Interviewer: A methionine sits amid the helices of this site, with acidic residues close by. The target is an Hpt domain-containing protein from Burkholderiales, possibly one domain of it, and the binder is a 78-residue minibinder with two helices.

Target sequence: MSTTSQNGQGFTFLDVERALDQVGDVAALHEMLDMLQDSLERDVPKIAALLAEGNVKSANRLLHALKGFIPIFCIDALCDHVTRVETFSKTASAEDVTPLYAVLRNDLEKLQSDIDHYMG

Starting binder: HRRRLSRSERVRRIARKFRRLLPRLERLIERLEREIRRIEALEEAGEATPDERRRARRLKRIIDVNRRVIEFFARRFQ

Structure prediction before any mutation:
């Protein structure tokens, strides 16, 4: 695993070099990451709340959006994790999804930390 | 930096940032589309170099990514 680091350390899930290659403009990338961070701050707890209400369908819709968007910015390991939880949530109860989402949430929070660290 | 914003304030902040970003991405996409059309005309004429063909494929990927970003944020503010 190798990423560019502002202070000589790698990121856990963020892949800046790949993201820049896909986006083609560094200023646009930085604005996208800032907006992604704001979106995660809203959606990460909202998915948990929807599962607690038993609303797995709405939780799946938010997971599906993450599945489609985060591959631009993130290493495959996180993308695969999101995909596994999203796929399971298509057919499973909110009760069954909840513990799997709790584990994914920890990884999404590490992504939020990576974005904070990179943006400085 | 830890933000102490309500959910409504977060949504408004994202919408403002997207409103500024969108025209930048649209202009980027337009520039790239023009270059792709130039290369496609060369391809039709049998005159595109291998480098030009590779460049066109790369530009199409960049456009696709930026359109996906636009769609992602546009859905969040509909």
């Amino acid at each position: 695993m190798s990423t560019t680091s502002q202070n000589g350390q790698g990121f856990t899930f963020l892949d800046v070099e790949r993201a820049l290659d896909q986006v083609g403009d560094v200023a646009a990338l930085h604005e996208m990451l800032d907006m992604l961070q704001d979106s995660l701050e809203r959606d990460v707890p909202k998915i948990a709340a929807l599962l607690a209400e038993g609303n797995v369908k709405s939780a799946n819709r938010l997971l599906h959006a993450l599945k489609g968007f985060i591959p631009i910015f993130c290493i495959d390991a996180l993308c695969d994790h999101v995909t596994r939880v999203e796929t399971f949530s298509k057919t499973a109860s909110a009760e069954d999804v909840t513990p799997l989402y709790a584990v994914l949430r920890n990884d999404l929070e590490k992504l939020q930390s990576d974005i904070d660290h990179y943006m400085g | 930096h830890r933000r102490r914003l309500s959910r409504s304030e977060r949504v408004r902040r994202i919408a403002r940032k997207f409103r500024r970003l969108l025209p930048r991405l649209e202009r980027l996409i337009e520039r790239l589309e023009r270059e792709i059309r130039r290369i496609e005309a060369l391809e039709e004429a049998g005159e595109a170099t291998p480098d030009e063909r590779r460049r066109a494929r790369r530009l199409k990927r960049i456009i696709d990514v930026n359109r996906r970003v636009i769609e992602f944020f546009a859905r969040r503010f509909q």

How do they meet?

Designer: That methionine, M35, lies against the binder's K17, F18, L21 and F73. The target's M32 and F69 extend the nonpolar surface, while its acidic residues pair with basic binder side chains. The structures are computed, and each edit's effect is inferred from a model's assessment of the interface, not measured.

Interviewer: What happens with L32N and F73W?

Designer: Predicted binding is stronger, and this design becomes the template. On the second helix, F73 touches the target's M35 and F69; the larger tryptophan keeps both and reaches S39. Binder L21 also gains target M32. Binder position 32, on the first helix, has no steady contact either way, so tryptophan is the likelier cause, though the pair cannot establish that.

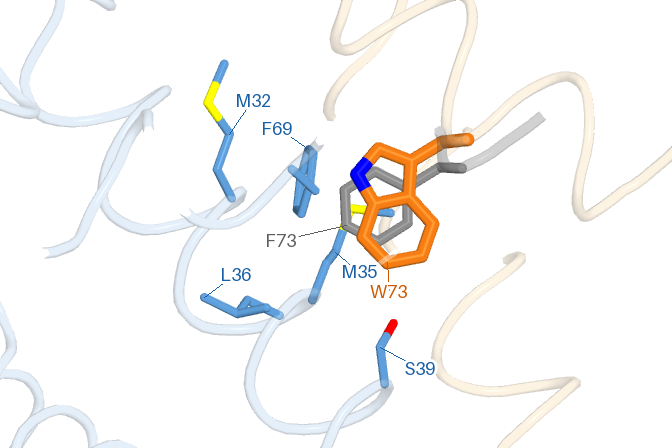
F73W, with the old side chain in gray, the new in orange, and target M32, M35, L36, S39 and F69 in blue. The close-ups each come from a single predicted structure, whose polar contacts are dashed; the text counts only contacts that most of the models share.

Interviewer: And I14L, on the first helix?

Designer: It strengthens predicted binding and joins the template. Isoleucine rests against target D38, while leucine touches M35 as well. The two are the same size, so branching farther from the backbone probably lets leucine fit against the methionine.

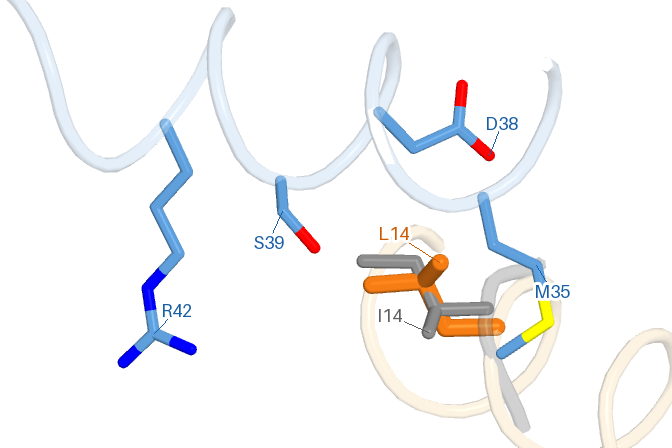
I14L beside target M35, D38, S39 and R42.

Interviewer: What does the reversal W73F do?

Designer: Predicted binding is far weaker, so W73 stays. In the template it spans the target's M35, L36, S39 and F69, whereas phenylalanine reaches only M35 and F69. This isolates the tryptophan's contribution and suggests that its broader ring fills the space better.

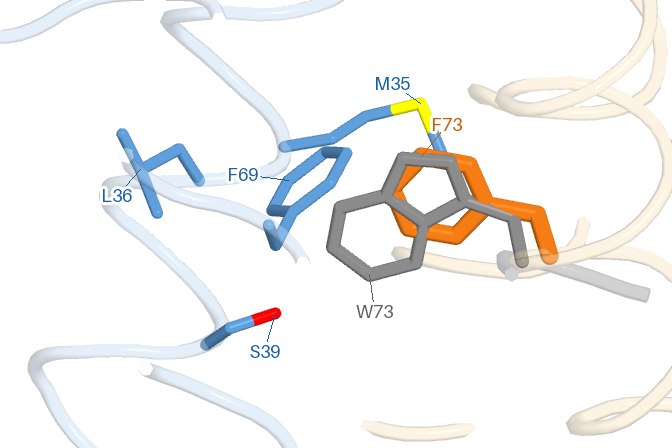
W73F among target M35, L36, S39 and F69.

Interviewer: How about N66H with V69A, both on the second helix?

Designer: The pair gives stronger predicted binding, and both enter the template. Histidine keeps asparagine's hydrogen bond to the backbone of target V23, and alanine, like valine, touches target M32 and F69. The differences lie elsewhere: binder V65 gains target V23, and binder R68 meets target I72 and the G68 backbone, while binder L14, L21 and W73 give up some packing. A smaller residue may let the helix settle closer, but neither edit can be credited alone.

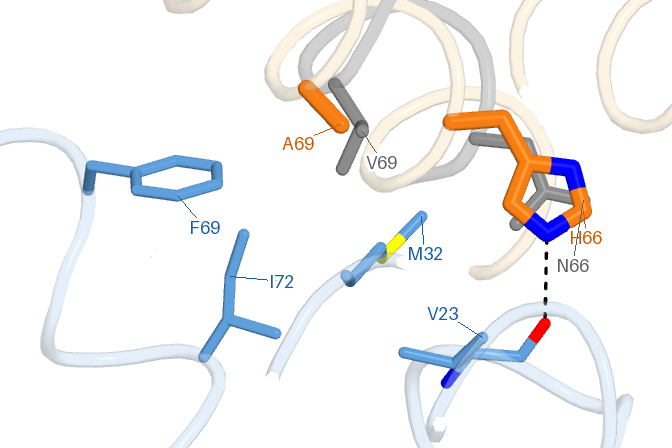
V69A and N66H with target V23, M32, F69 and I72.

Interviewer: What comes of E71R and Q78A?

Designer: Predicted binding is essentially unchanged, and the template stays. Neither position 71 on the second helix nor 78 at the binder's tail engages the target steadily, before or after.

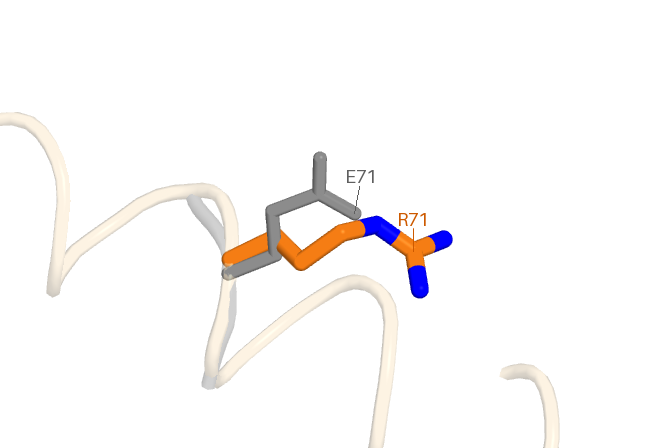
E71R, with no target residue near enough to draw.

Interviewer: And R13L with F72Y?

Designer: That design has much weaker predicted binding. Leucine removes the first helix's salt bridge from R13 to target D38. On the second helix, tyrosine keeps phenylalanine's contacts with target A65 and F69, adding S39 and a hydrogen bond to D43. But the binder shifts, and its K17 loses its own bridge to D38. A new hydrogen bond need not improve the whole interface.

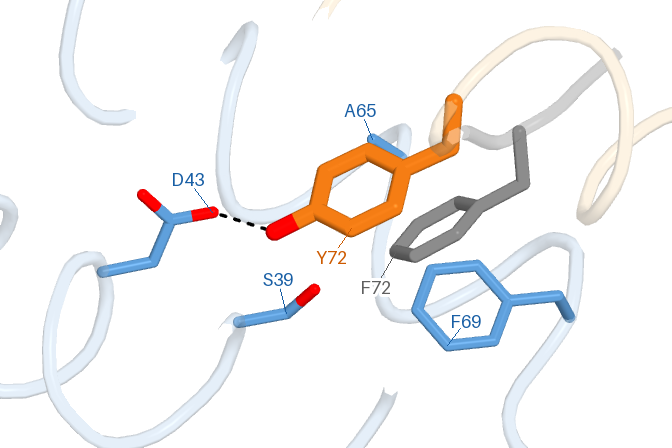
F72Y near target S39, D43, A65 and F69.

Interviewer: What about R24I and I62Y?

Designer: Predicted binding weakens sharply. In the template, R24 lies along the target's A27, A28 and E31, forming a salt bridge with the last, and I62 sits against target G24. The edited binder cannot be placed reliably, so its contacts are unknown. Lost charge pairing or a ring crowding the glycine could be responsible.

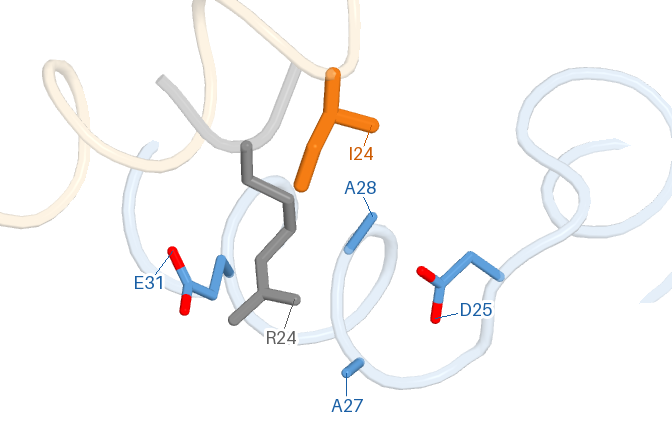
R24I with target D25, A27, A28 and E31.

Interviewer: How does F72M fare on its own?

Designer: It is far weaker in predicted binding. Methionine still touches target F69 but trades A65 for G68. Nearby, binder R68 loses target G68 and I72, and binder V65 loses V23. I infer that the flat, rigid ring seats this stretch of helix in a way a flexible chain cannot.

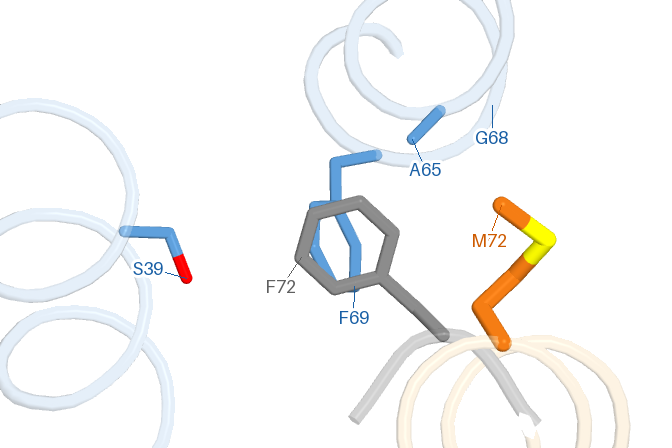
F72M beside target S39, A65, G68 and F69.

Interviewer: And L14E together with R76F?

Designer: Predicted binding holds about level, so neither is kept. Glutamate gives up target M35 and forms a salt bridge with R42, but sits near the like-charged D38. Phenylalanine, near the end of the second helix, replaces repulsion from target R42 with packing, yet forfeits the bridge to D43. Gains and costs plausibly cancel.

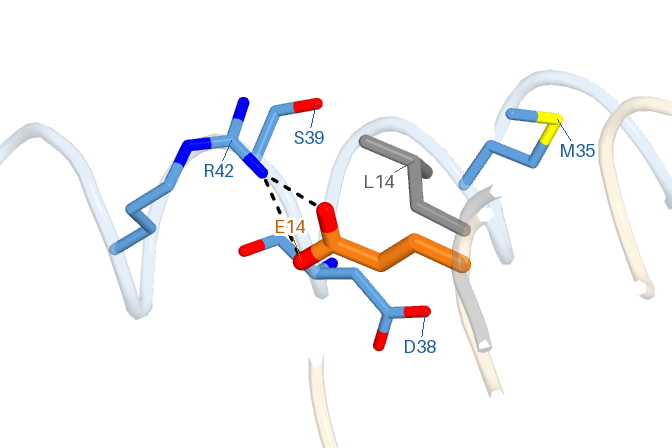
L14E near target M35, D38, S39 and R42.

Interviewer: What follows from L28F and R58V?

Designer: Much weaker predicted binding. L28 on the first helix touches target D25, and R58 on the second holds target D21 by a salt bridge and a backbone hydrogen bond. Neither replacement makes a lasting contact, and binder K17 and L21 lose packing too. Valine cannot reproduce arginine's polar bonds, although either edit could explain the drop.

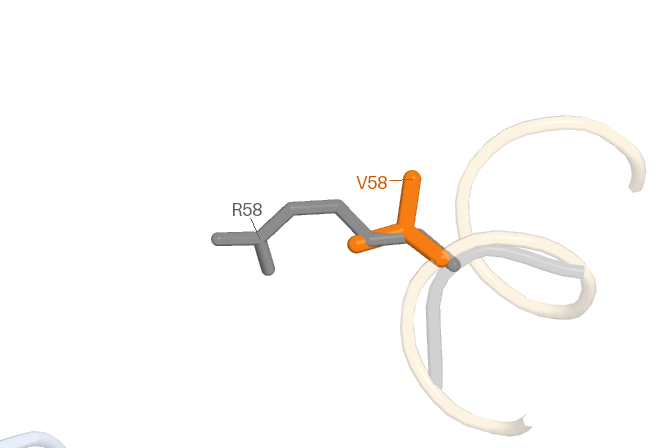
R58V, with the old binder laid onto the new pose and no target residue close enough to draw.

Interviewer: Suppose the edits are F18V and F72D?

Designer: Binding is predicted to be far weaker. The template's F18 covers target M35, and its F72 meets target A65 and F69. No dependable arrangement emerges for this design, so I can only suggest that shrinking one side chain and swapping the other for a charge suits that nonpolar surface poorly.

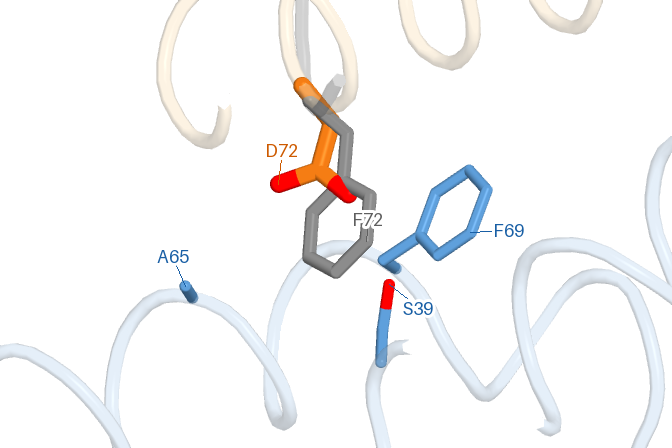
F72D, laid onto the earlier design's pose, with target S39, A65 and F69.

Interviewer: And F18I with F72L, at the same positions?

Designer: Here too, predicted binding is much weaker. Isoleucine still touches target M35, but leucine retains only F69, losing A65. Binder R68 also leaves target I72, and binder A69 leaves M32. Being nonpolar seems insufficient; shape probably matters at one or both positions.

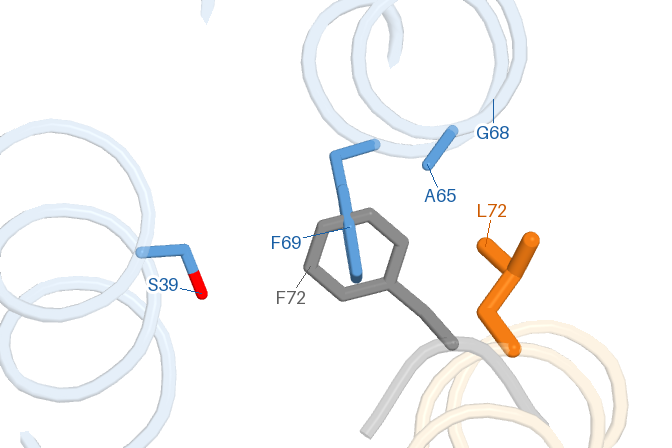
F72L beside target S39, A65, G68 and F69.

Interviewer: What do L28I and F72Y give?

Designer: They weaken predicted binding greatly. Isoleucine loses target D25 and only grazes Q22 and V23. Tyrosine again bonds to target D43, and again the binder moves, with its R13 losing D38 and its K17 losing packing against D34 and M35. Both tyrosine designs shift, which hints that the hydroxyl draws the binder out of place, though each carries another edit.

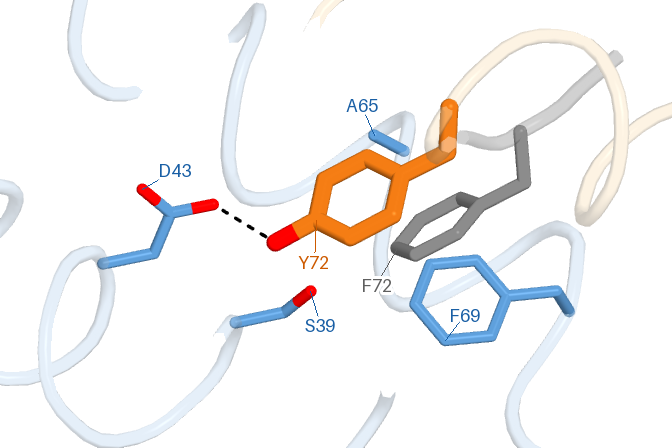
F72Y with target S39, D43, A65 and F69.

Interviewer: How about K17R and I62A?

Designer: Predicted binding comes out far weaker. Arginine preserves lysine's contacts with target D34, M35 and D38, but alanine loses isoleucine's contact with G24 and scarcely reaches Q22. Binder R24 also loses target E31, which binder R20 picks up, and binder R58 loses its backbone bond to D21. Lost bulk at 62 looks the likelier cause, without being isolated.

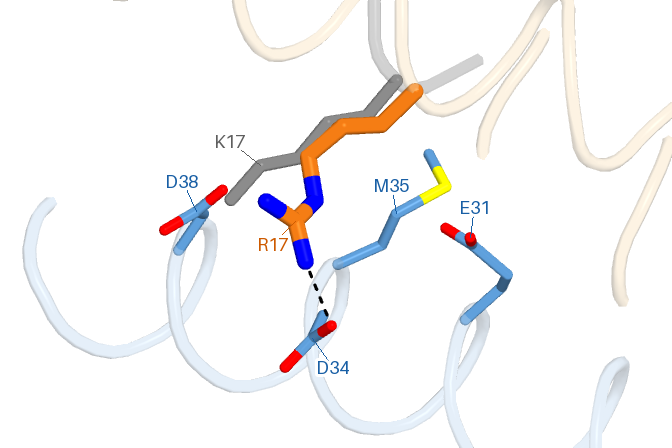
K17R among target E31, D34, M35 and D38.

Interviewer: What does A69I do alone?

Designer: It makes predicted binding much weaker. Isoleucine keeps target M32 but exchanges F69 for I72, and the contacts that binder V65 and R68 gained alongside alanine disappear. Those are also absent with the earlier valine, consistent with a branched side chain holding the helix away.

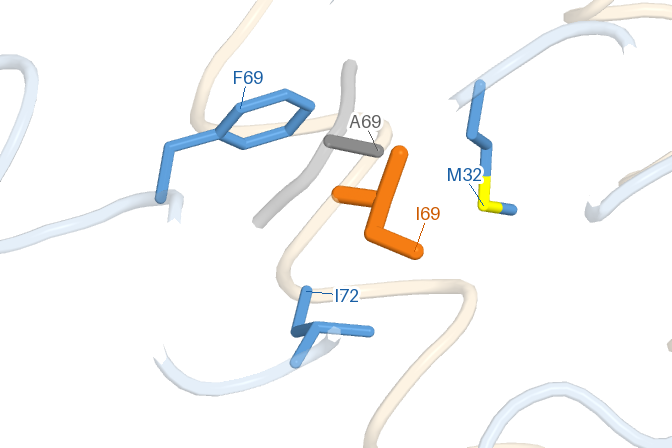
A69I near target M32, F69 and I72.

Interviewer: How does R24H fare with F72L?

Designer: This design's predicted binding is far weaker than the template's. Histidine stays against target A28 and bonds to the V23 backbone, but gives up A27 and the salt bridge to E31. Leucine again keeps target F69 and loses A65. The binder shifts: its R13 and R20 pair with target D34 and E31, while its K17 loses the bridge to D38 and its L28 leaves D25. Either the shorter reach at 24 or the missing ring at 72 could be responsible.

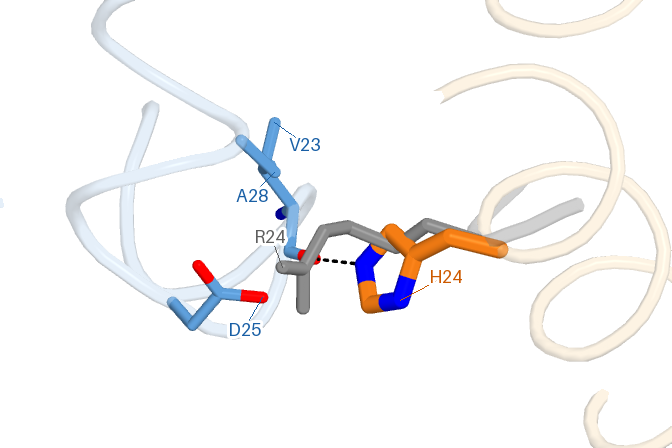
R24H with target V23, D25 and A28, the old binder laid onto the new pose.

Interviewer: And L14T with V65H?

Designer: The prediction is for far weaker binding. Threonine still touches target M35. Valine lies against the target's Q22, V23 and I72, whereas histidine meets P71, I72 and the G68 backbone. On the first helix, binder K17 and L21 both lose M35. The larger residue may tip the binder off the methionine, though threonine could contribute.

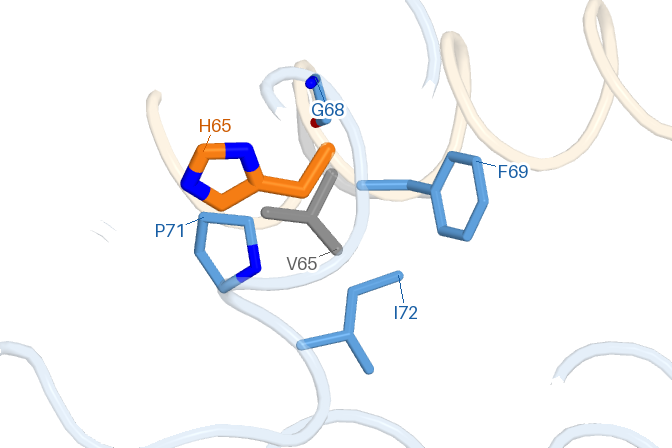
V65H with target G68, F69, P71 and I72, the old binder laid onto the new pose.

Interviewer: What about L28R and V65Q?

Designer: Predicted binding is weaker. Arginine trades contact with target D25 for hydrogen bonds to the D21 and Q22 backbone. Glutamine, like histidine, leaves target Q22 and V23 for P71 while keeping I72. The binder repositions, and its R13 and K17 lose their bridges to D38, which the new polar bonds apparently do not repay.

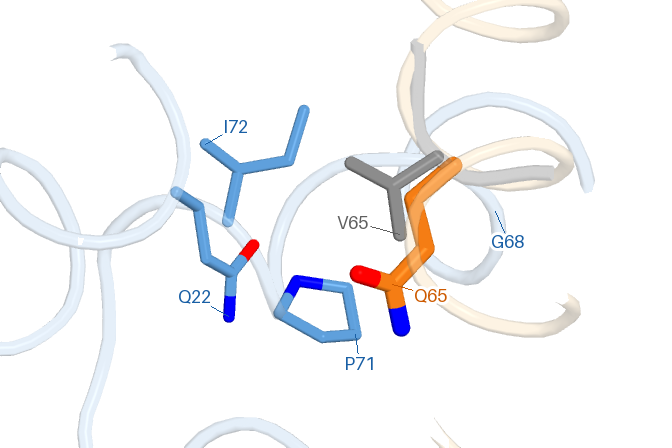
V65Q with target Q22, G68, P71 and I72, the old binder laid onto the new pose.

Interviewer: Which design is best overall?

Designer: The template carrying I14L, L32N, N66H, V69A and F73W. Its predicted binding is far stronger than the starting binder's, and its interface is modelled with confidence.

Final binder: HRRRLSRSERVRRLARKFRRLLPRLERLIERNEREIRRIEALEEAGEATPDERRRARRLKRIIDVHRRAIEFWARRFQ

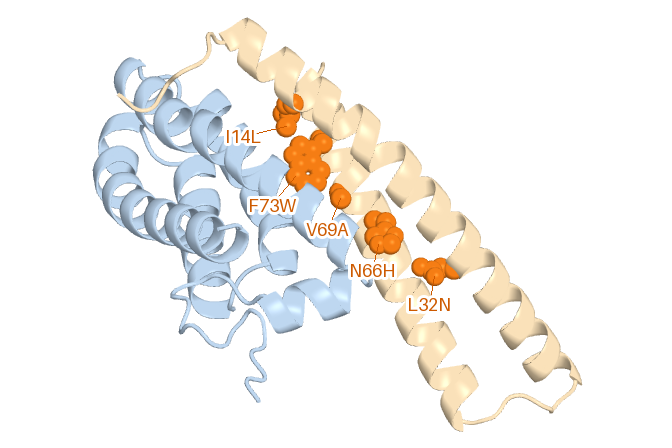
The final complex, with the target pale blue, the binder pale orange, and side chains that differ from the start as orange spheres.

Interviewer: So what does this target want from a binder?

Designer: The predictions favor a closely fitted nonpolar center over the target's M32, M35 and F69. On the binder, that means tryptophan at 73, phenylalanine at 72, a small alanine at 69 and leucine over isoleucine at 14, each backed by a single edit. Paired edits suggest, less firmly, keeping F18, L28, I62 and V65 for packing, with H66 bonding to the target backbone.

Around that center the predictions favor basic side chains: binder R13 and K17 facing the target's D34 and D38 patch, R24 facing E31, and R58 facing D21. They disfavor bulk at binder position 69, larger polar residues at 65, the replacements tried at 72, and new hydrogen bonds that come at the cost of established packing and salt bridges.